Designing a small binder for a fungal dienelactone hydrolase domain protein

A leucine sits in a loop of our target, flanked by an aspartate and an isoleucine, so that charged and oily side chains lie side by side. The target is a dienelactone hydrolase domain-containing protein from Hypocreomycetidae, and the binder is a 68-residue miniprotein. Every structure and binding effect here is a model prediction, and experiments might show something different.

The target sequence: MIKIAGKRDAYVATPHKPRKDVGILYIPDVLGIYQNSQLIADQLAANGYHTVIPDLFYGDQLELNIFEGDQIDPSMDPARPNDFDIVDWIQEGRNNAGPQTTETIDPIILDTVRYMKEELGVKMLGAVGYCFGANYVVRHLKNGYIDVGYIAHPSFVQEDELASISGPLSITAAETDLIFPAESRYKSEVILRKIGQPYQIFLFSGVIHGFAVRGDISRKDQKAAKEHAFQQAINWFNTWLV

The starting binder: MIFVFRLPKGMSVAMILGVPPNEYSPEEREEIDRDLAVKIAKTREEAEEIVKKFREEGYSAEIARNVI

In silico complex, binder last:
Amino acid sequence: MIKIAGKRDAYVATPHKPRKDVGILYIPDVLGIYQNSQLIADQLAANGYHTVIPDLFYGDQLELNIFEGDQIDPSMDPARPNDFDIVDWIQEGRNNAGPQTTETIDPIILDTVRYMKEELGVKMLGAVGYCFGANYVVRHLKNGYIDVGYIAHPSFVQEDELASISGPLSITAAETDLIFPAESRYKSEVILRKIGQPYQIFLFSGVIHGFAVRGDISRKDQKAAKEHAFQQAINWFNTWLV
Amino acid sequence: MIFVFRLPKGMSVAMILGVPPNEYSPEEREEIDRDLAVKIAKTREEAEEIVKKFREEGYSAEIARNVI
Repeated sequence: MIKIAGKRDAYVATPHKPRKDVGILYIPDVLGIYQNSQLIADQLAANGYHTVIPDLFYGDQLELNIFEGDQIDPSMDPARPNDFDIVDWIQEGRNNAGPQTTETIDPIILDTVRYMKEELGVKMLGAVGYCFGANYVVRHLKNGYIDVGYIAHPSFVQEDELASISGPLSITAAETDLIFPAESRYKSEVILRKIGQPYQIFLFSGVIHGFAVRGDISRKDQKAAKEHAFQQAINWFNTWLV
Repeated sequence: MIFVFRLPKGMSVAMILGVPPNEYSPEEREEIDRDLAVKIAKTREEAEEIVKKFREEGYSAEIARNVI
């Protein structure tokens, strides 16, 4: 963990054999910086990409059990009653850490972009975004901030922001996803086709929202989907982040 | 913002969150792929209007609090 701009925690994965002048901004889901996101960042660095995960949530990220796909169980956090609402946490925050709105997240993203360009020497910036983080990849895939984007089981992607991207975008989708259902995937393809930027949309059968980060690797089909989703990100960056 | 989920009739958010798609019959998988949708509302009143519309169209619908 390091401080960005003297004030923001971040996880930095440093490549042993760095690719020249490139890096990857890892925009996390609502679990923030934890074992799974650190391991994915380490794997990106093993492929030569200097990778940075900013702390978007001032240390008040949600706990892992909230996103386990086989249940929502209020007893998982006995200090918090059955009235928890993830949307309230986004809009209003908790624990005096503030909300997770665009107004609070954008400055953190842009500070991290600046750090990577000015302190790490990144000239071409890729980004990965998972779930919550995906919309910020799309939002900033323009104006010289992010140059190449990859998103998986995305949440909150705005159609007007997607329509205005100015770089390559790869989308990895789950067969069943409450937040990115088939209708949203079809609309995304229609929009992307009109823009003329390079794009990919990959659909994985038998998986649900979160599979690219939180898939059950004890099952062969889930493990394969998670690993293939990661390899697709590497192939995408090997092609466009040059 | 408030999420309103459209679901196949007789299905719930909890079922979609808890059951991988390959555990459904082929017919159920097709219904999920066809019928699942999400809308975002600004107010509770708007969300409830969307729920009513989805139910009138023959779907199940839920306003979710602890999803994702």

That leucine is the target's L178. At the outset, the binder's F5, I16, L17 and L36 gather around it, while M1 and F3 rest on the target's F156. Every replacement is in the binder, and each step is compared with the incumbent, the best design so far.

We begin with M1Y+F3Y+F5N, at the binder's tip and in its first strand, and the predicted effect is strongly negative. Both tyrosines still lie on the target's F156, and Y3 hydrogen-bonds to its backbone but leaves V87. The binder's N5 bonds to the backbone of the target's L178 and gives up I179. The new bonds probably cannot repay the lost nonpolar contact.

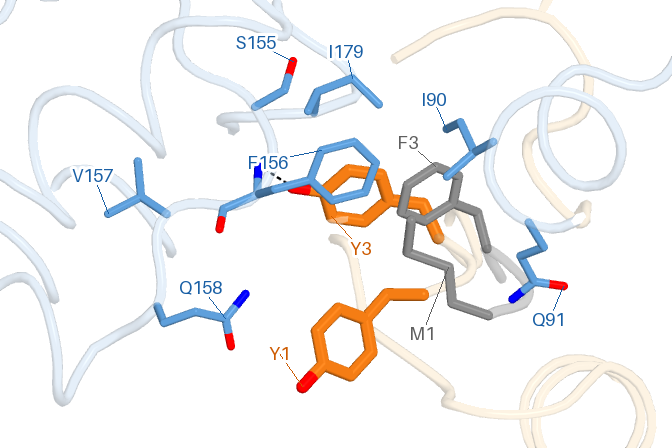
F3Y and M1Y near the target's F156 and I179, with old side chains gray, new ones orange and target residues blue. Only one of the repeated predictions is pictured each time, with dashes for its possible hydrogen bonds; some don't hold up in repeat predictions, and the text doesn't count them.

I16A+R65E, both in loops, ranks far worse. The binder's I16 had covered the target's T176 and L178, and R65 had paired with D85. The variant cannot be placed reliably, so we can only infer that shrinking an oily side chain, or facing an acid with an acid, is costly.

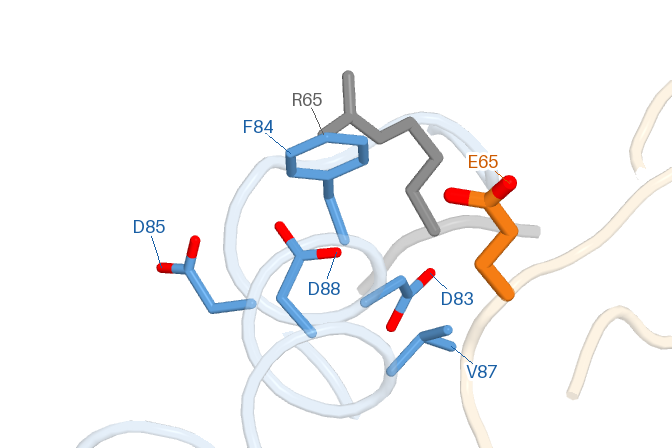
R65E beside the target's D83, F84 and D85.

With L17F+R29E, predicted affinity falls steeply. The loop phenylalanine keeps the target's L178 and adds F67 and H209. In the first helix, however, R29's salt bridge to the target's E175 becomes a meeting of negative charges, and the binder's E23 loses the target's R219. Repulsion is a plausible culprit, though the bulky ring may contribute.

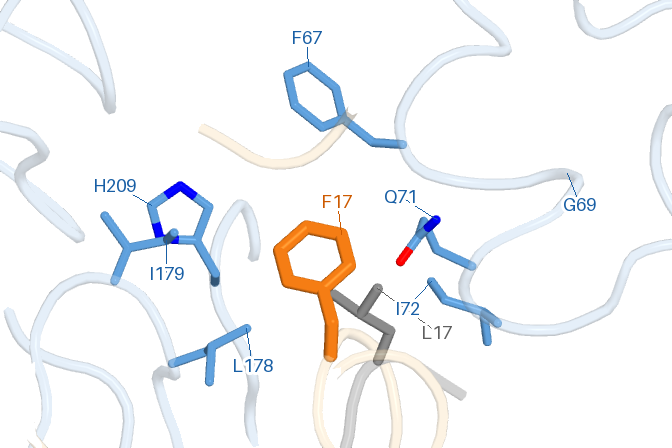
L17F near the target's F67, L178 and H209.

L7A+R65I is predicted to bind far more weakly. The strand residue L7 only grazed the target's L178, and alanine loses that touch. Isoleucine at 65 lies against the target's D73, N82 and D85 and makes a backbone bond with I86, but it offers those acids no opposite charge.

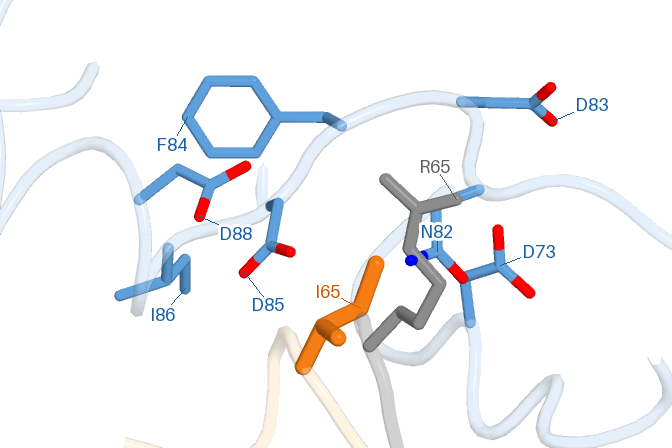
R65I among the target's D73, N82, D85 and I86.

The loop pair I16E+P21M scores below the incumbent, and the binder shifts its position. Glutamate hardly reaches the target's T176 and L178, which isoleucine had covered. Methionine stays on the target's E175 and gains a backbone bond to T176, but leaves G206 and V207, where the compact proline may have fitted better.

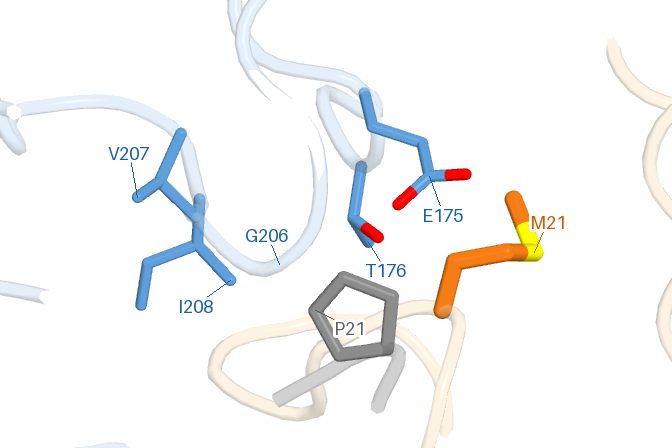
P21M near the target's E175, T176, G206 and V207.

F3L+N22K leaves the ranking about level. Leucine holds the target's F156 and I179, though not V87, while the loop lysine gives up asparagine's contact with G206 and its hydrogen bond to D221. Apparently neither the ring at 3 nor that bond is essential. The starting design remains the incumbent.

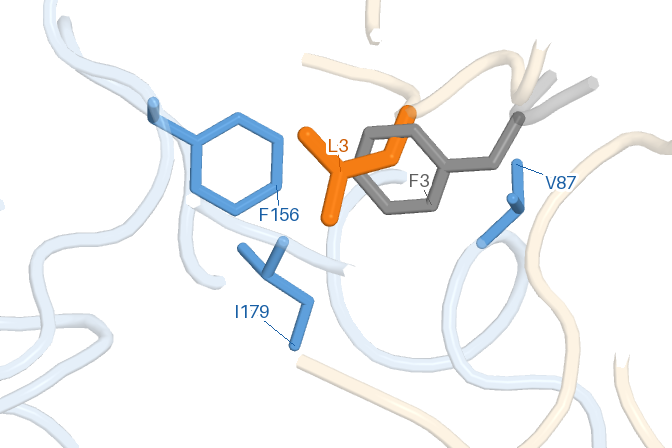
F3L beside the target's V87, F156 and I179.

For L17A+V38S, the predicted effect is positive. Alanine largely withdraws from the target's L178. In the second strand, where valine leaned on the target's P181, serine hydrogen-bonds to the backbone of I179. The binder's I40 also comes onto the target's F156. A small hydroxyl suits an available backbone group, which may explain the gain, but the replacements are not tested separately. Both are carried forward.

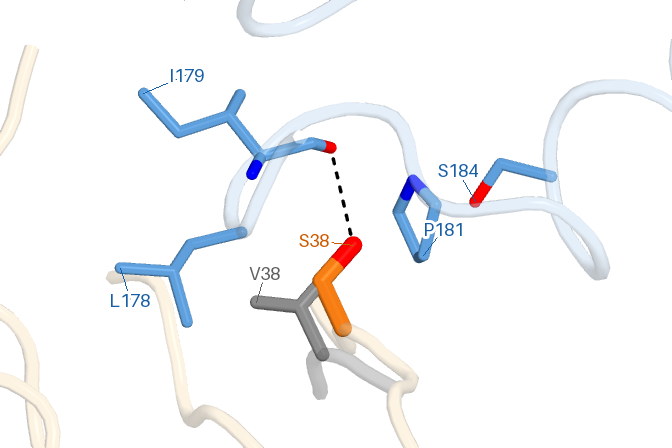
V38S beside the target's I179 and P181.

A17I+R65K ranks worse than this new incumbent. Isoleucine restores packing on the target's L178, and lysine keeps the backbone bond to I86 while resting against D85. Elsewhere, the binder's R44 loses its salt bridge to the target's D88, and I2 leaves V87. The contacts at the replaced positions do not explain the decline.

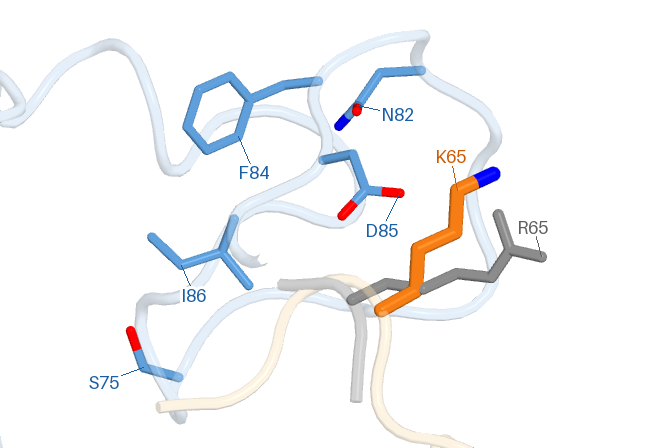
R65K near the target's D85 and I86.

F3E+P20F+L36I scores far below the incumbent and yields no trustworthy complex. Previously, F3 lay on the target's S155, F156 and I179, and the loop residues P20 and L36 brushed I208 and covered L178 and P181, respectively. A charge in the largely oily setting of position 3 is a reasonable suspect, but the other replacements may share the blame.

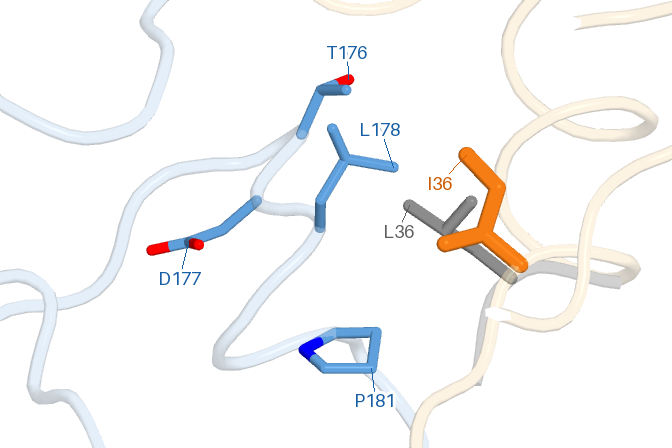
L36I near the target's L178 and P181, with the variant laid onto the earlier design's pose.

With F3I+P20L+D33E, predicted affinity rises. Isoleucine keeps the target's F156 and I179. Leucine settles onto the target's I208, R219 and Q222, which proline only skimmed. In the first helix, D33 had drifted from its original partner, the target's R185; the longer glutamate restores that salt bridge, hydrogen-bonds to Y186 and touches A182. Extra reach at 20 and 33 plausibly helps, and all three replacements are kept.

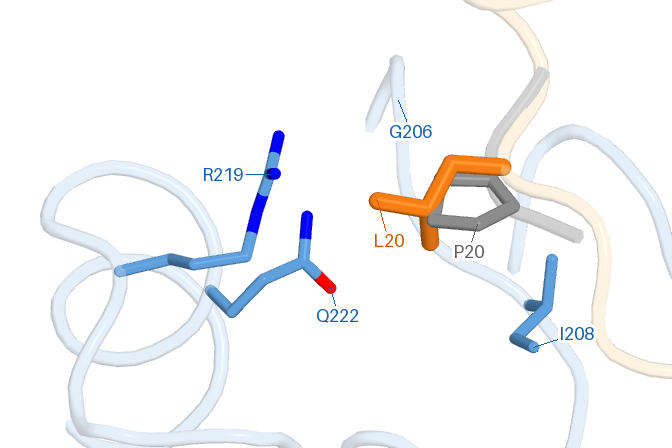
P20L beside the target's I208, R219 and Q222.

R29E+K42R is predicted to bind more weakly. Position 29 again loses its salt bridge to the target's E175. The loop residue K42 had a backbone hydrogen bond to the target's Q91, which arginine scarcely reaches. Both variants carrying R29E fare poorly, suggesting that the positive charge matters, although neither isolates it.

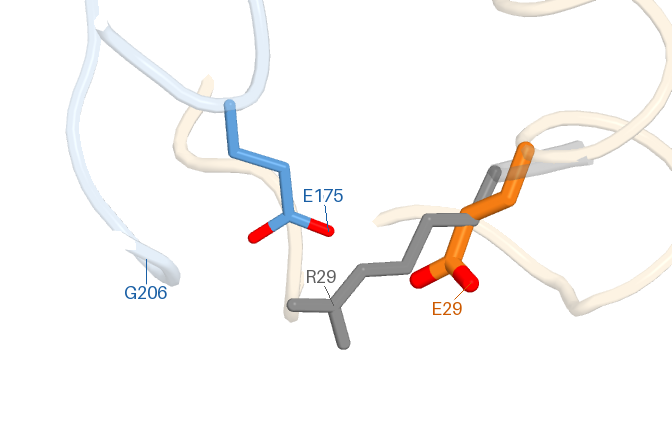
R29E near the target's E175 and G206.

M1I+G18A, both in loops, ranks worse. Isoleucine sits on the target's F156 as methionine did, and alanine, like glycine, only brushes I208. The binder's R44 slips off the target's V87, but the contacts offer little explanation. Lost flexibility is one possibility.

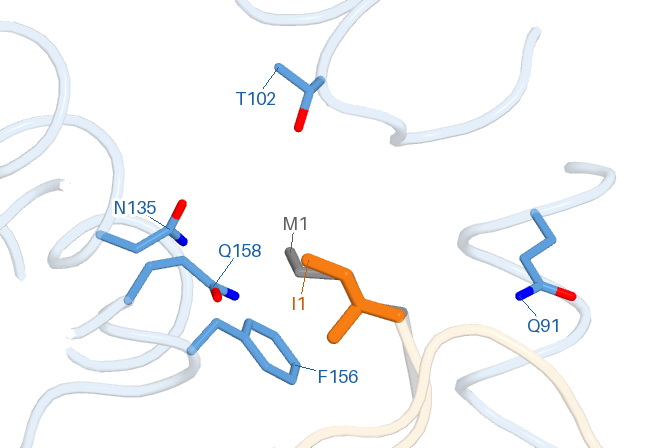
M1I near the target's F156 and Q158.

A17Q+V67Y, another loop pair, leaves predicted affinity essentially unchanged. Glutamine stays at the fringe of the target's L178. Tyrosine keeps the target's I179 and trades D70 for L178 and H209. The larger side chains bring no evident net benefit, so the incumbent stays.

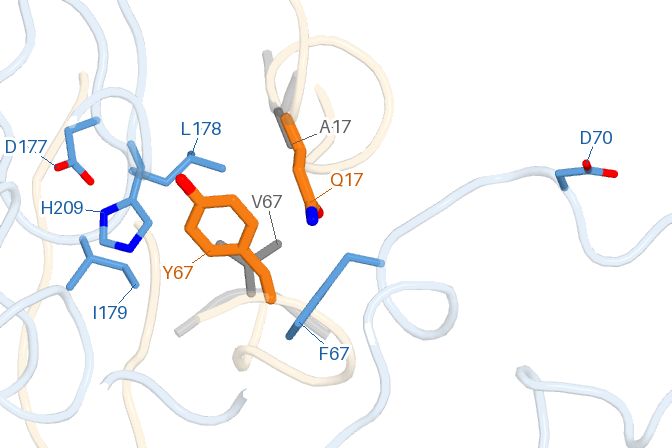
V67Y and A17Q near the target's F67, L178, I179 and H209.

R44K+A64G scores above the incumbent. In the second helix, lysine retains the salt bridge to the target's D88 but gives up arginine's contacts with D85 and V87. The loop glycine, like alanine, makes only glancing contact. Nearby, the binder's R65 now packs against the target's D85, and N66 and I68 against F67, although I3 leaves F156. Glycine may let the tail settle differently, but that is an inference. Both replacements go forward.

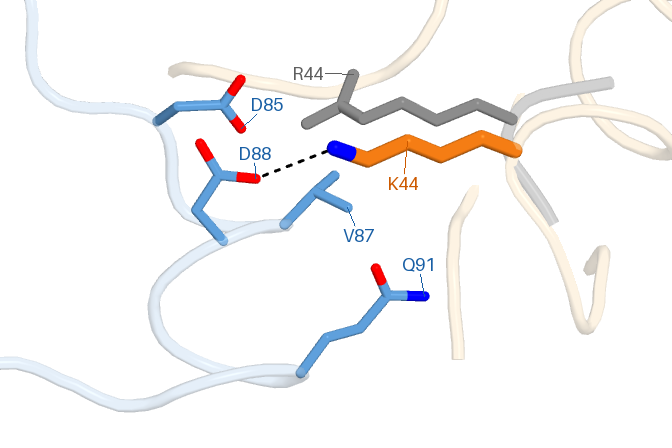
R44K beside the target's D85, V87 and D88.

For S38T+I40T, in the second strand, the predicted effect is negative. Threonine at 38 touches the target's I179 and P181 but lacks serine's hydrogen bond to the I179 backbone. Threonine at 40 still meets the target's F156, with less nonpolar surface than isoleucine. Either difference could account for the result.

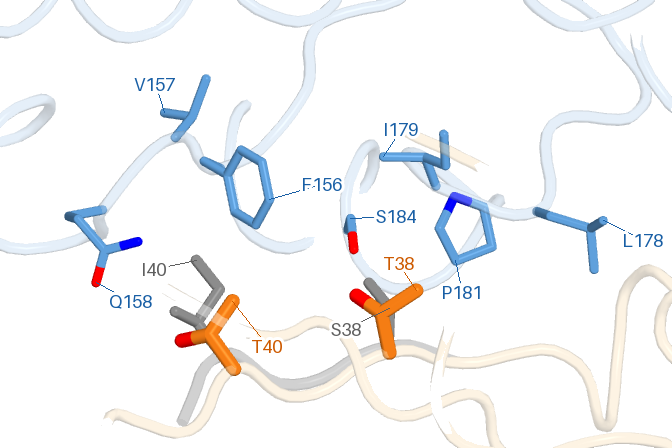
S38T and I40T near the target's F156, I179 and P181.

With R65V+V67A, predicted affinity falls sharply. Neither tail position keeps a stable hold on the target. The binder's V67 had only light contacts, whereas R65 supplied a salt bridge to the target's D85 and a backbone bond to I86, so losing the arginine is the likelier cause.

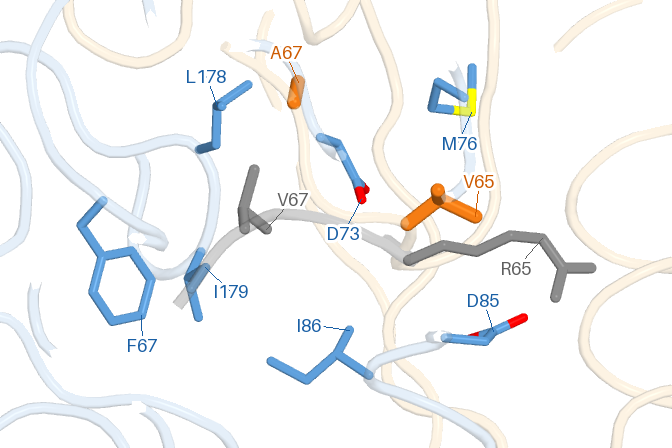
R65V and V67A near the target's F67, D85, I86 and I179.

The best design overall therefore carries F3I+L17A+P20L+D33E+V38S+R44K+A64G. It ranks far better than the start, and its interface is predicted with confidence.

Its sequence: MIIVFRLPKGMSVAMIAGVLPNEYSPEEREEIERDLASKIAKTKEEAEEIVKKFREEGYSAEIGRNVI

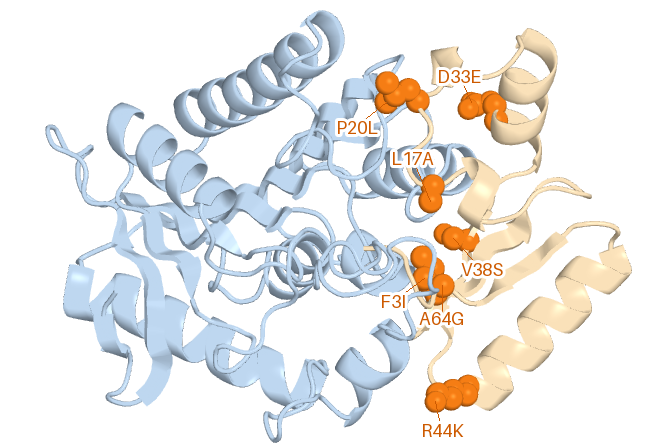
The final complex, with the target pale blue, the binder pale orange and side chains that differ from the start shown as orange spheres.

So what does this target want? The predictions favor a nonpolar core, with the binder's I3, F5, I16 and L36 over the target's L178, I179 and P181, and M1 and I40 on F156. They favor a small serine at 38 that can bond to the target's backbone, and leucine at 20, beside a retained P21, reaching the target's I208, R219 and Q222. Position 17 can be as small as alanine.

Around that core, they favor complementary charges: the binder's R29 with the target's E175, E33 with R185, K44 with D88 and R65 with D85, alongside a flexible glycine at 64. Since replacements always came in groups, these preferences are inferred. The predictions argue against an acid at 3, 16 or 29, against polar replacements at 5 or 40, and against giving up R65, since every variant that does so, even for lysine, ranks worse.